Designing a minibinder against a DUF2250 domain-containing protein

The starting design was a 65-residue minibinder that laid two helices against a DUF2250 domain-containing protein from Thermoprotei. Nothing was measured in a laboratory: every structure and outcome described here is a computed prediction.

Target sequence: MNFNYFRDLLKTLKNKEITSEDEKKVVLYFIKNISVGEILALRELEILGVKNPTRTIRSLILKGVLEKGEGCYNLAKDIREELFRLKHRGVIRI

Starting design: GISEDDAIDNMTRVFFNLFSKEAKSEGISDEDEFEIFEFFLRMFLSDEDEEEVERRFREKLRKIQ

In silico complex, binder last:
Amino acid sequence: MNFNYFRDLLKTLKNKEITSEDEKKVVLYFIKNISVGEILALRELEILGVKNPTRTIRSLILKGVLEKGEGCYNLAKDIREELFRLKHRGVIRI
Amino acid sequence: GISEDDAIDNMTRVFFNLFSKEAKSEGISDEDEFEIFEFFLRMFLSDEDEEEVERRFREKLRKIQ
Repeated sequence: MNFNYFRDLLKTLKNKEITSEDEKKVVLYFIKNISVGEILALRELEILGVKNPTRTIRSLILKGVLEKGEGCYNLAKDIREELFRLKHRGVIRI
Repeated sequence: GISEDDAIDNMTRVFFNLFSKEAKSEGISDEDEFEIFEFFLRMFLSDEDEEEVERRFREKLRKIQ
């Protein structure tokens, strides 16, 4: 049931305790882009108005929202998998 | 207030009613679909109440159309 997949995503996001406006901007950026090279991510987040993108990303890694890859940042696996389930069930078209 | 699980269930029902029954029936593009999804998530992360989410969501749909 598509309802349960969306509910799971919301519960997962709520449990990460995303609080500041900069954190919300960064989370939404990675929900759209999933995996982004470190240099590009920092530049684009600055353009989007995130005042200290490095600090914000570190906070989100500690909260389990993002993961550090080799030269990149990734949306955390649990969030990624829930988004892909929504896409496969036709809830959203990404 | 209500429990966190109950609040999440309520917001999920609001999203499905608005998105599945209203947005998709209007024949919106894939990019507009994601924009509406992103807008809803922003309101959810900001702890907006259900009535305000519904009102702002419908406003967003009108501007896209």

The binder's first helix ran along the target's N-terminal helix, with binder Ile8, Thr12, Phe15 and Phe16 covering a strip that included target Phe3, Phe6 and Leu10. From the second helix, binder Phe34, Phe37, Leu41, Phe44 and Leu45 met a broad, largely hydrophobic surface that included target Leu9, Leu10, Ile18, Leu28, Ile31 and Ile92. Around the edges, acidic binder residues formed salt bridges with target Arg7, Lys11, Lys14 and Arg93.

Design 1. Glu38→Leu replaced an acidic residue in the binder's second helix that lay against target Leu28. The predicted effect on binding was strongly unfavorable, and the binder could no longer be placed reliably. Leucine might seem a natural partner for another leucine, but glutamate can offer its carbon stem while turning its charge toward water, which may suit this spot better. The starting design was kept.

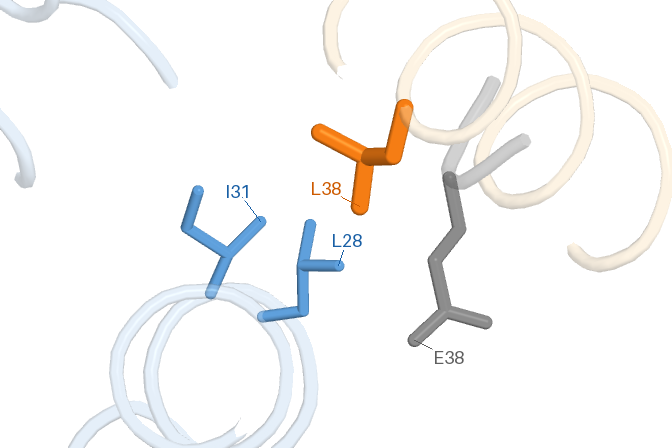
Glu38→Leu laid onto the earlier pose near target Leu28 and Ile31, with the old side chain in gray, the new one in orange and target residues in blue. Throughout, dashed lines are the polar contacts of just the one model drawn; the description keeps to bonds found in a majority of the models.

Design 2. Leu41→Phe enlarged a second-helix side chain that touched target Leu28 and Ile31. Predicted affinity turned out far lower, with no dependable binding arrangement, and the mutation was dropped. A rigid aromatic ring was probably too bulky for the space that leucine filled.

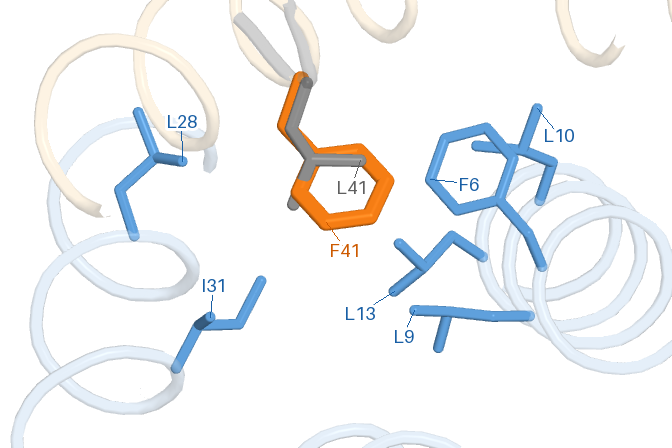
Leu41→Phe among target Phe6, Leu9, Leu10, Leu13, Leu28 and Ile31.

Design 3. Phe16→Tyr added a hydroxyl to a first-helix ring that touched target Asn2, Phe3 and Phe6, while Leu41→Met put a flexible chain in place of the leucine beside target Leu28 and Ile31. According to the structural model, the pair greatly decreased binding and left the binder's position uncertain. A buried hydroxyl or the loss of leucine's branched shape could each be costly, but their effects could not be separated. Neither was kept.

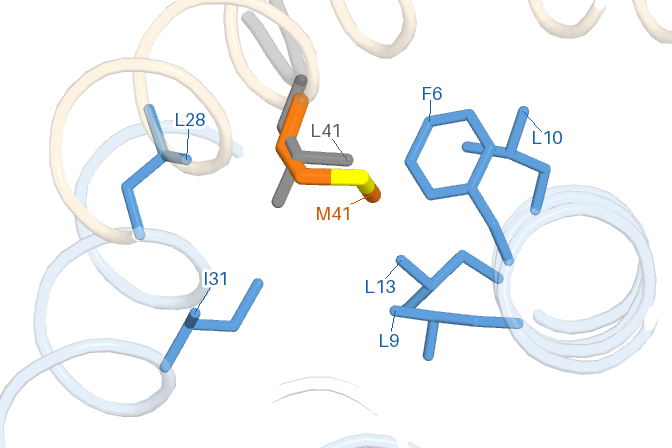
Leu41→Met among target Phe6, Leu9, Leu10, Leu13, Leu28 and Ile31.

Design 4. Phe16→Val shrank the binder residue that faced target Asn2, Phe3 and Phe6. The computed effect was favorable, and this became the best design so far. Valine still reached Asn2 and Phe6, and binder Asp9 now met Phe3, although binder Phe40 lost touch with target Phe6 and binder Leu41 with target Leu28. A compact side chain may have let the first helix settle more comfortably beside the target's aromatic rings.

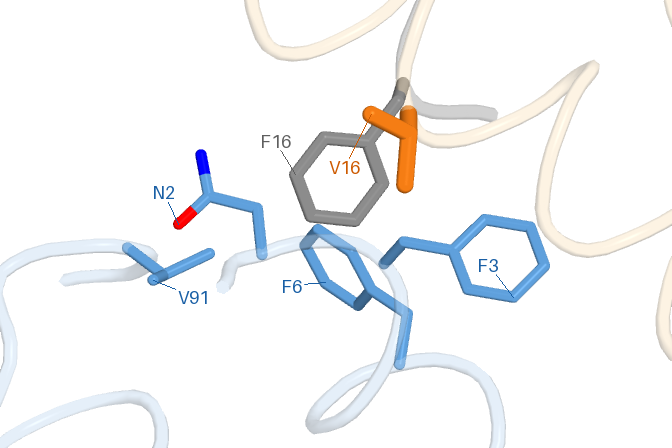
Phe16→Val beside target Asn2, Phe3, Phe6 and Val91.

Design 5. Phe15→Met changed the neighboring binder residue, which rested on target Phe6. Predicted affinity came out higher, so Met15 joined Val16 in the best design so far. Methionine kept the Phe6 contact and binder Phe40 reached target Met1, while contacts with target Phe3 and Ile92 were lost elsewhere. A flexible hydrophobic chain plausibly adapted to Phe6 better than a stiff ring did.

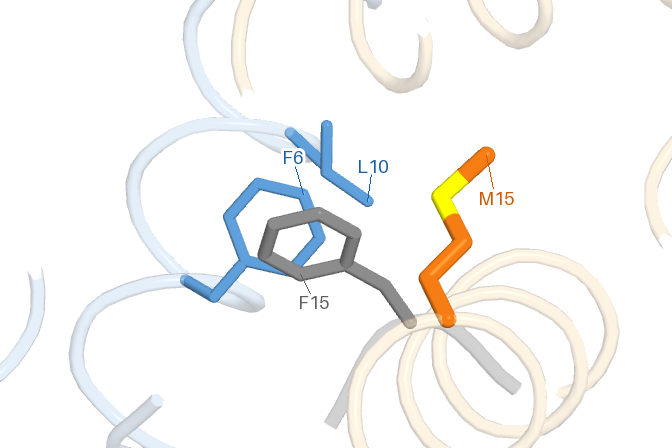
Phe15→Met beside target Phe6 and Leu10.

Design 6. Met15→Phe restored the ring next to target Phe6, and Glu38→Leu replaced a glutamate that now only grazed target Leu28 and Lys32. In the model, binding decreased sharply and no trustworthy complex emerged. Leu38 alone had done the same in design 1, making it the likelier cause, though Phe15 may have contributed. Both were discarded.

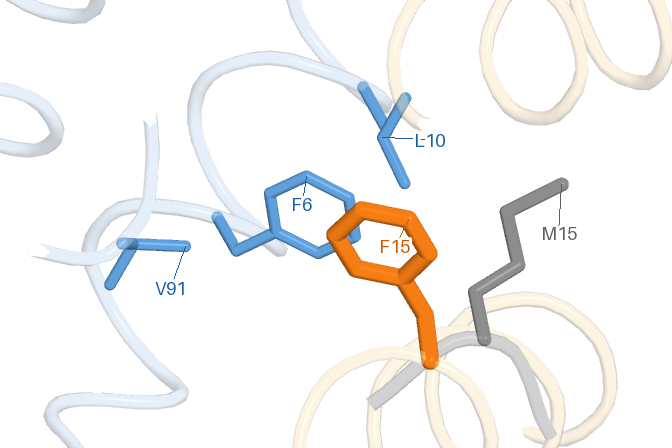
Met15→Phe near target Phe6, Leu10 and Val91.

Design 7. Thr12→Ala trimmed a first-helix residue nestled among target Phe3, Phe6 and Arg7. The prediction was unfavorable, and threonine stayed. Alanine touched the same residues, and binder Ile8 gained contact with target Leu10, so the contacts alone did not explain the loss. Threonine's branched side chain may simply have filled the space more completely.

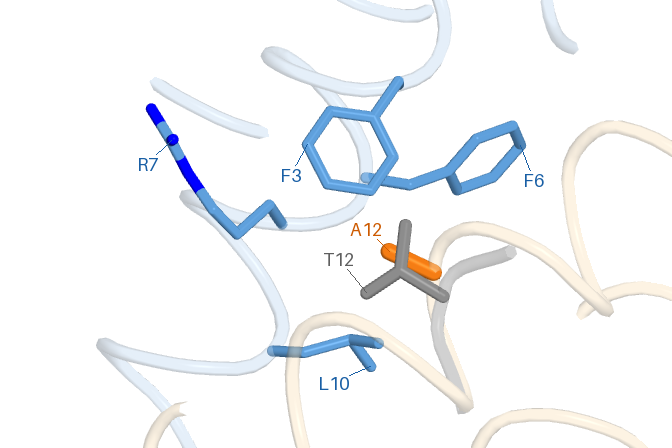
Thr12→Ala among target Phe3, Phe6, Arg7 and Leu10.

Design 8. Ala23→Arg put a long, positive side chain at a first-helix position that had no consistent contact with the target. Modelled affinity was far lower, and the mutation was set aside. The arginine hydrogen-bonded to the backbone of target Val91, and contacts with target Leu10 and Ile92 appeared elsewhere, but binder Phe19 and Phe40 both left target Met1. The new bond evidently did not offset the cost of accommodating arginine near the target's C-terminal loop.

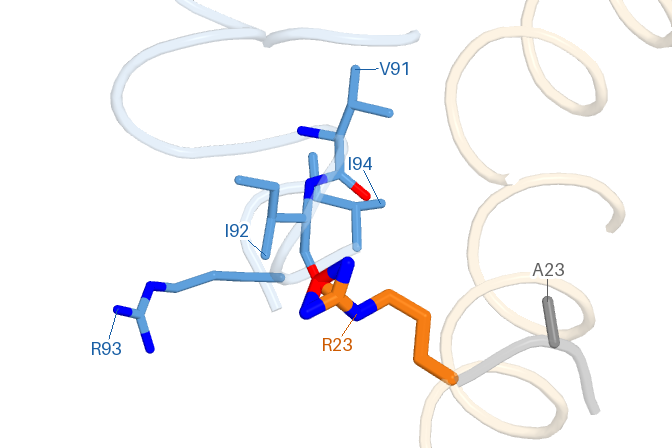
Ala23→Arg near target Val91, Ile92, Arg93 and Ile94, with the old binder laid onto the new pose.

Design 9. Asp30→Pro and Ser46→Asp altered opposite ends of the binder's second helix. Asp30 by now had no lasting target contact, and Ser46 only brushed target Lys24. The model predicted increased binding, and both mutations entered the best design so far. Pro30 rested against target Arg93 and Asp46 formed a salt bridge with target Lys24, while binder Arg42 gained a salt bridge to target Glu21 and contact with that same lysine. Proline often suits the start of a helix, and aspartate complements lysine, so either or both could have helped.

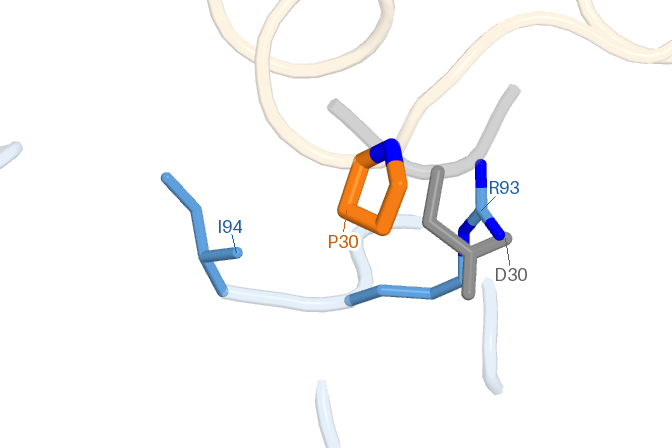
Asp30→Pro beside target Arg93 and Ile94.

Design 10. Met11→Tyr changed a first-helix residue with no regular target contact, and Thr12→Ala again shortened the side chain among target Phe3, Phe6 and Arg7. The pair was computed to be unfavorable and was not kept. Tyrosine only skimmed target Leu10, alanine retained threonine's partners, and binder Val16 picked up target Asn2. Given design 7, Ala12 could account for the decline, with the tyrosine failing to make up for it.

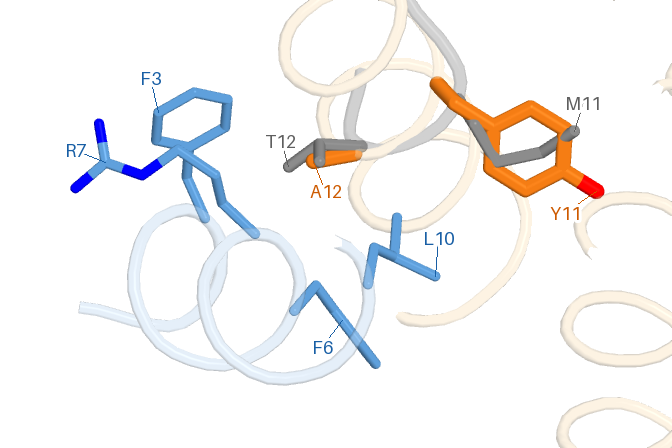
Thr12→Ala and Met11→Tyr near target Phe3, Phe6, Arg7 and Leu10.

Design 11. Met15→Phe, this time alone, replaced the binder methionine lying on target Phe6. Predicted affinity was lower, so Met15 remained. The ring also touched Phe6, and binder Phe40 gained contact with target Leu10. Together with design 5, this suggested that how the side chain fitted against Phe6 mattered more than merely reaching it.

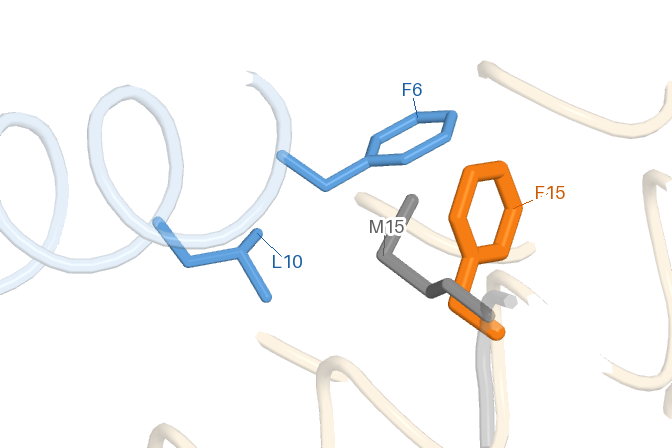
Met15→Phe beside target Phe6 and Leu10.

Design 12. Ala23→Arg, at a position still clear of the target, was combined with Glu38→Leu, which removed the glutamate against target Leu28. According to the model, binding decreased greatly, and both were rejected. Arg23 found no stable partner, and Leu38 leaned on target Ile31 and Lys32 instead of Leu28. Binder Glu35 formed a salt bridge with Lys32, but binder Asp46 came close to the like-charged target Glu21. Each mutation had been costly alone, so both may have contributed.

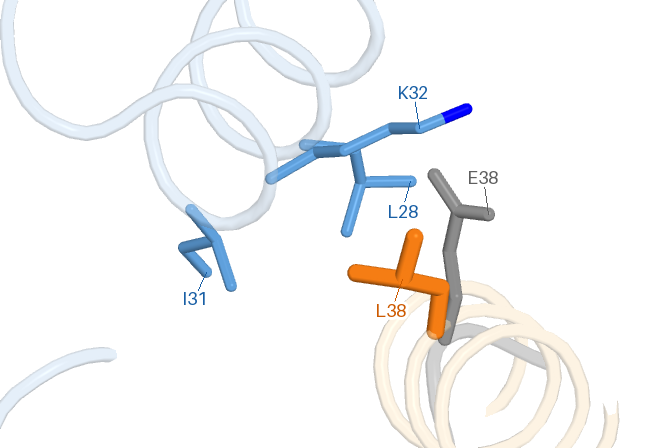
Glu38→Leu near target Leu28, Ile31 and Lys32.

Design 13. Ala23→Arg was paired with Phe40→Tyr in the second helix, neither original residue having a persistent target contact in the best design so far. The predicted effect was strongly unfavorable, and neither was retained. Tyr40 reached target Leu10 and Arg23 stayed unpaired, but the binder shifted, separating its Ile8 from target Lys14 and its Leu45 from target Ile18. With arginine already suspect, the tyrosine's own effect remained unclear.

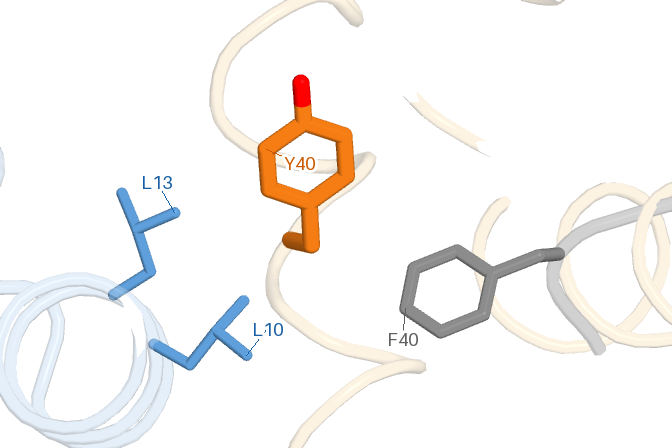
Phe40→Tyr near target Leu10 and Leu13, with the old binder laid onto the new pose.

Design 14. Lys21→Leu changed a first-helix residue that did not engage the target, and Phe37→Ser removed a second-helix ring surrounded by target Phe6, Leu9, Leu83, Leu86 and Ile92. Computed affinity fell steeply, with no reliable placement of the binder, and the pair was dropped. A small polar serine would leave this hydrophobic pocket largely empty, making it the probable cause, although it was not tested alone.

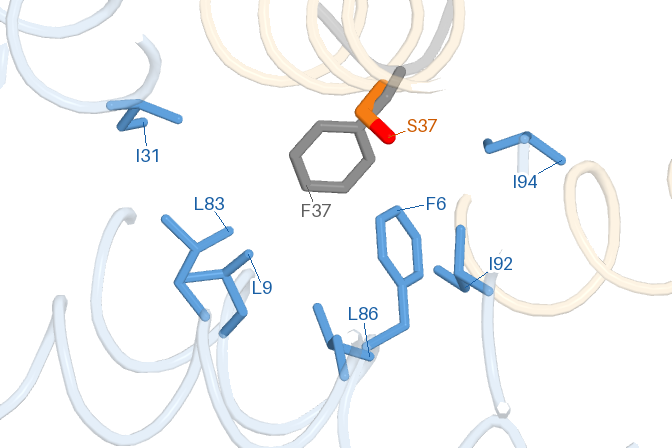
Phe37→Ser among target Phe6, Leu9, Ile31, Leu83, Leu86, Ile92 and Ile94.

Design 15. Ala23→Arg was made alone in the best design so far, where the alanine made no regular contact with the target. The model predicted a large decrease in binding, and alanine stayed. Arginine gained no steady partner, yet the binder moved: its Pro30 left target Arg93, its Leu41 left target Leu28, and its Arg42 left target Lys24. This mutation could therefore have been enough to explain the losses in designs 12 and 13.

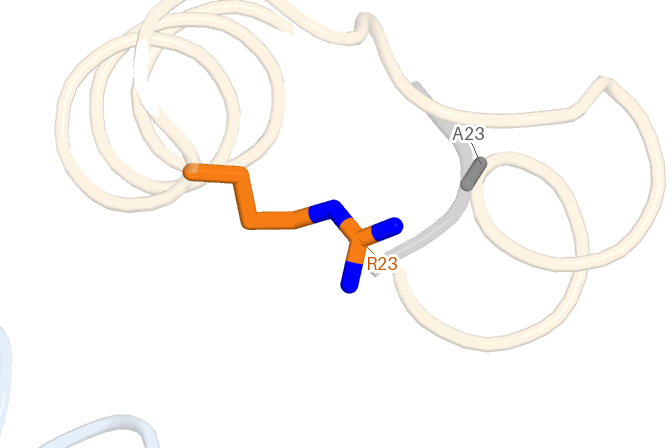
Ala23→Arg with the old binder laid onto the new pose and no target residue close enough to be drawn.

Design 16. Ala23→Arg was combined with Met43→Ala in the second helix, where the methionine likewise lacked a stable target contact. The prediction was unfavorable, though less so than for arginine alone, and neither was kept. Arg23 hydrogen-bonded to the backbone of target Gly90 and Val91 but sat near the positive target Arg93, where repulsion may have offset those bonds. Ala43 stayed clear of the target, so its own contacts did not explain the milder loss.

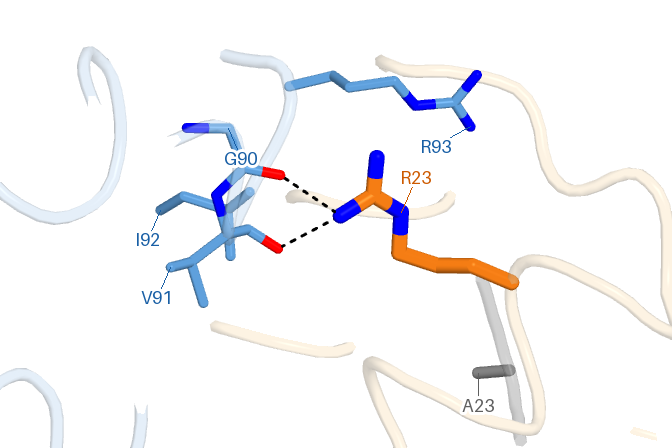
Ala23→Arg beside target Gly90, Val91, Ile92 and Arg93, with the old binder laid onto the new pose.

Design 17. Ser29→Pro changed a residue in the loop between the two binding helices that lightly touched target Arg93. Predicted affinity turned out lower, and serine was retained. Proline lost that light contact. It also cannot cap the following helix as serine can, and directly before Pro30 it may have made the loop too stiff.

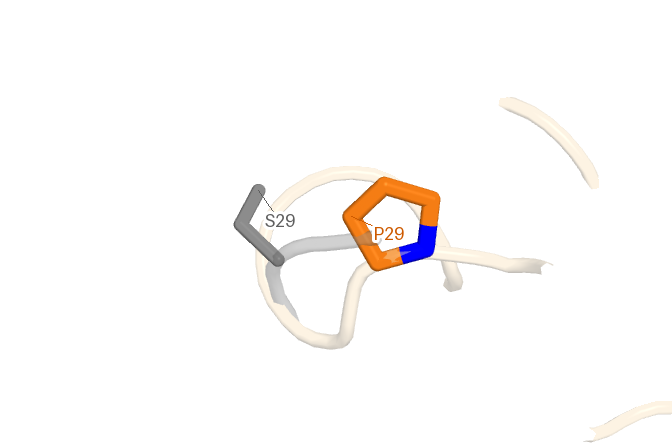
Ser29→Pro with the old binder laid onto the new pose and no target residue near enough to be drawn.

The best design overall was design 9, carrying Phe15→Met, Phe16→Val, Asp30→Pro and Ser46→Asp. It was predicted to bind far better than the starting design, and its interface was modelled with confidence.

Final design: GISEDDAIDNMTRVMVNLFSKEAKSEGISPEDEFEIFEFFLRMFLDDEDEEEVERRFREKLRKIQ

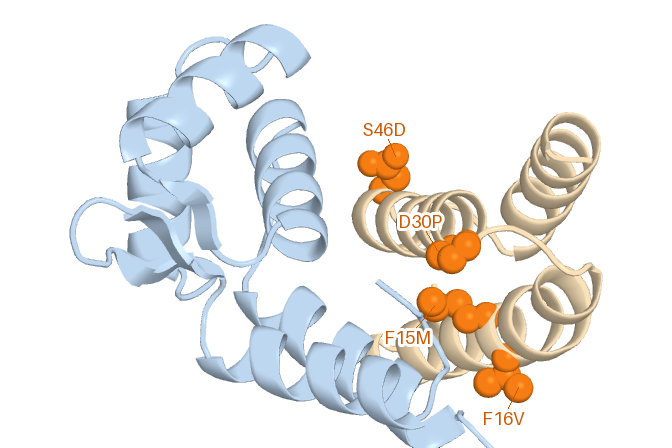
The whole final complex, with the target in pale blue, the binder in pale orange and the side chains that differ from the start as orange spheres.

Taken together, the predictions favored a hydrophobic core of closely fitted side chains. On the second helix, that meant a large ring at binder position 37 for the pocket of target Phe6, Leu9, Leu83, Leu86 and Ile92, and leucine at 41 against target Leu28 and Ile31. Binder Phe34, Phe44 and Leu45 extended this surface but were never varied. On the first helix, facing target Phe3 and Phe6, the predictions favored threonine at 12, flexible methionine at 15 and compact valine at 16.

Around that core, the favored design answered the target's charges: binder Glu33 paired with target Arg93, Asp46 with target Lys24, Asp47 with target Lys14 and Arg42 with target Glu21. Pro30 and Asp46 were supported only as a pair. The predictions argued against phenylalanine at binder positions 15, 16 and 41, alanine at 12, leucine in place of Glu38, proline in place of Ser29 and, probably, a small polar residue at 37. They also consistently favored alanine over arginine at 23, even when the arginine made new hydrogen bonds to the target.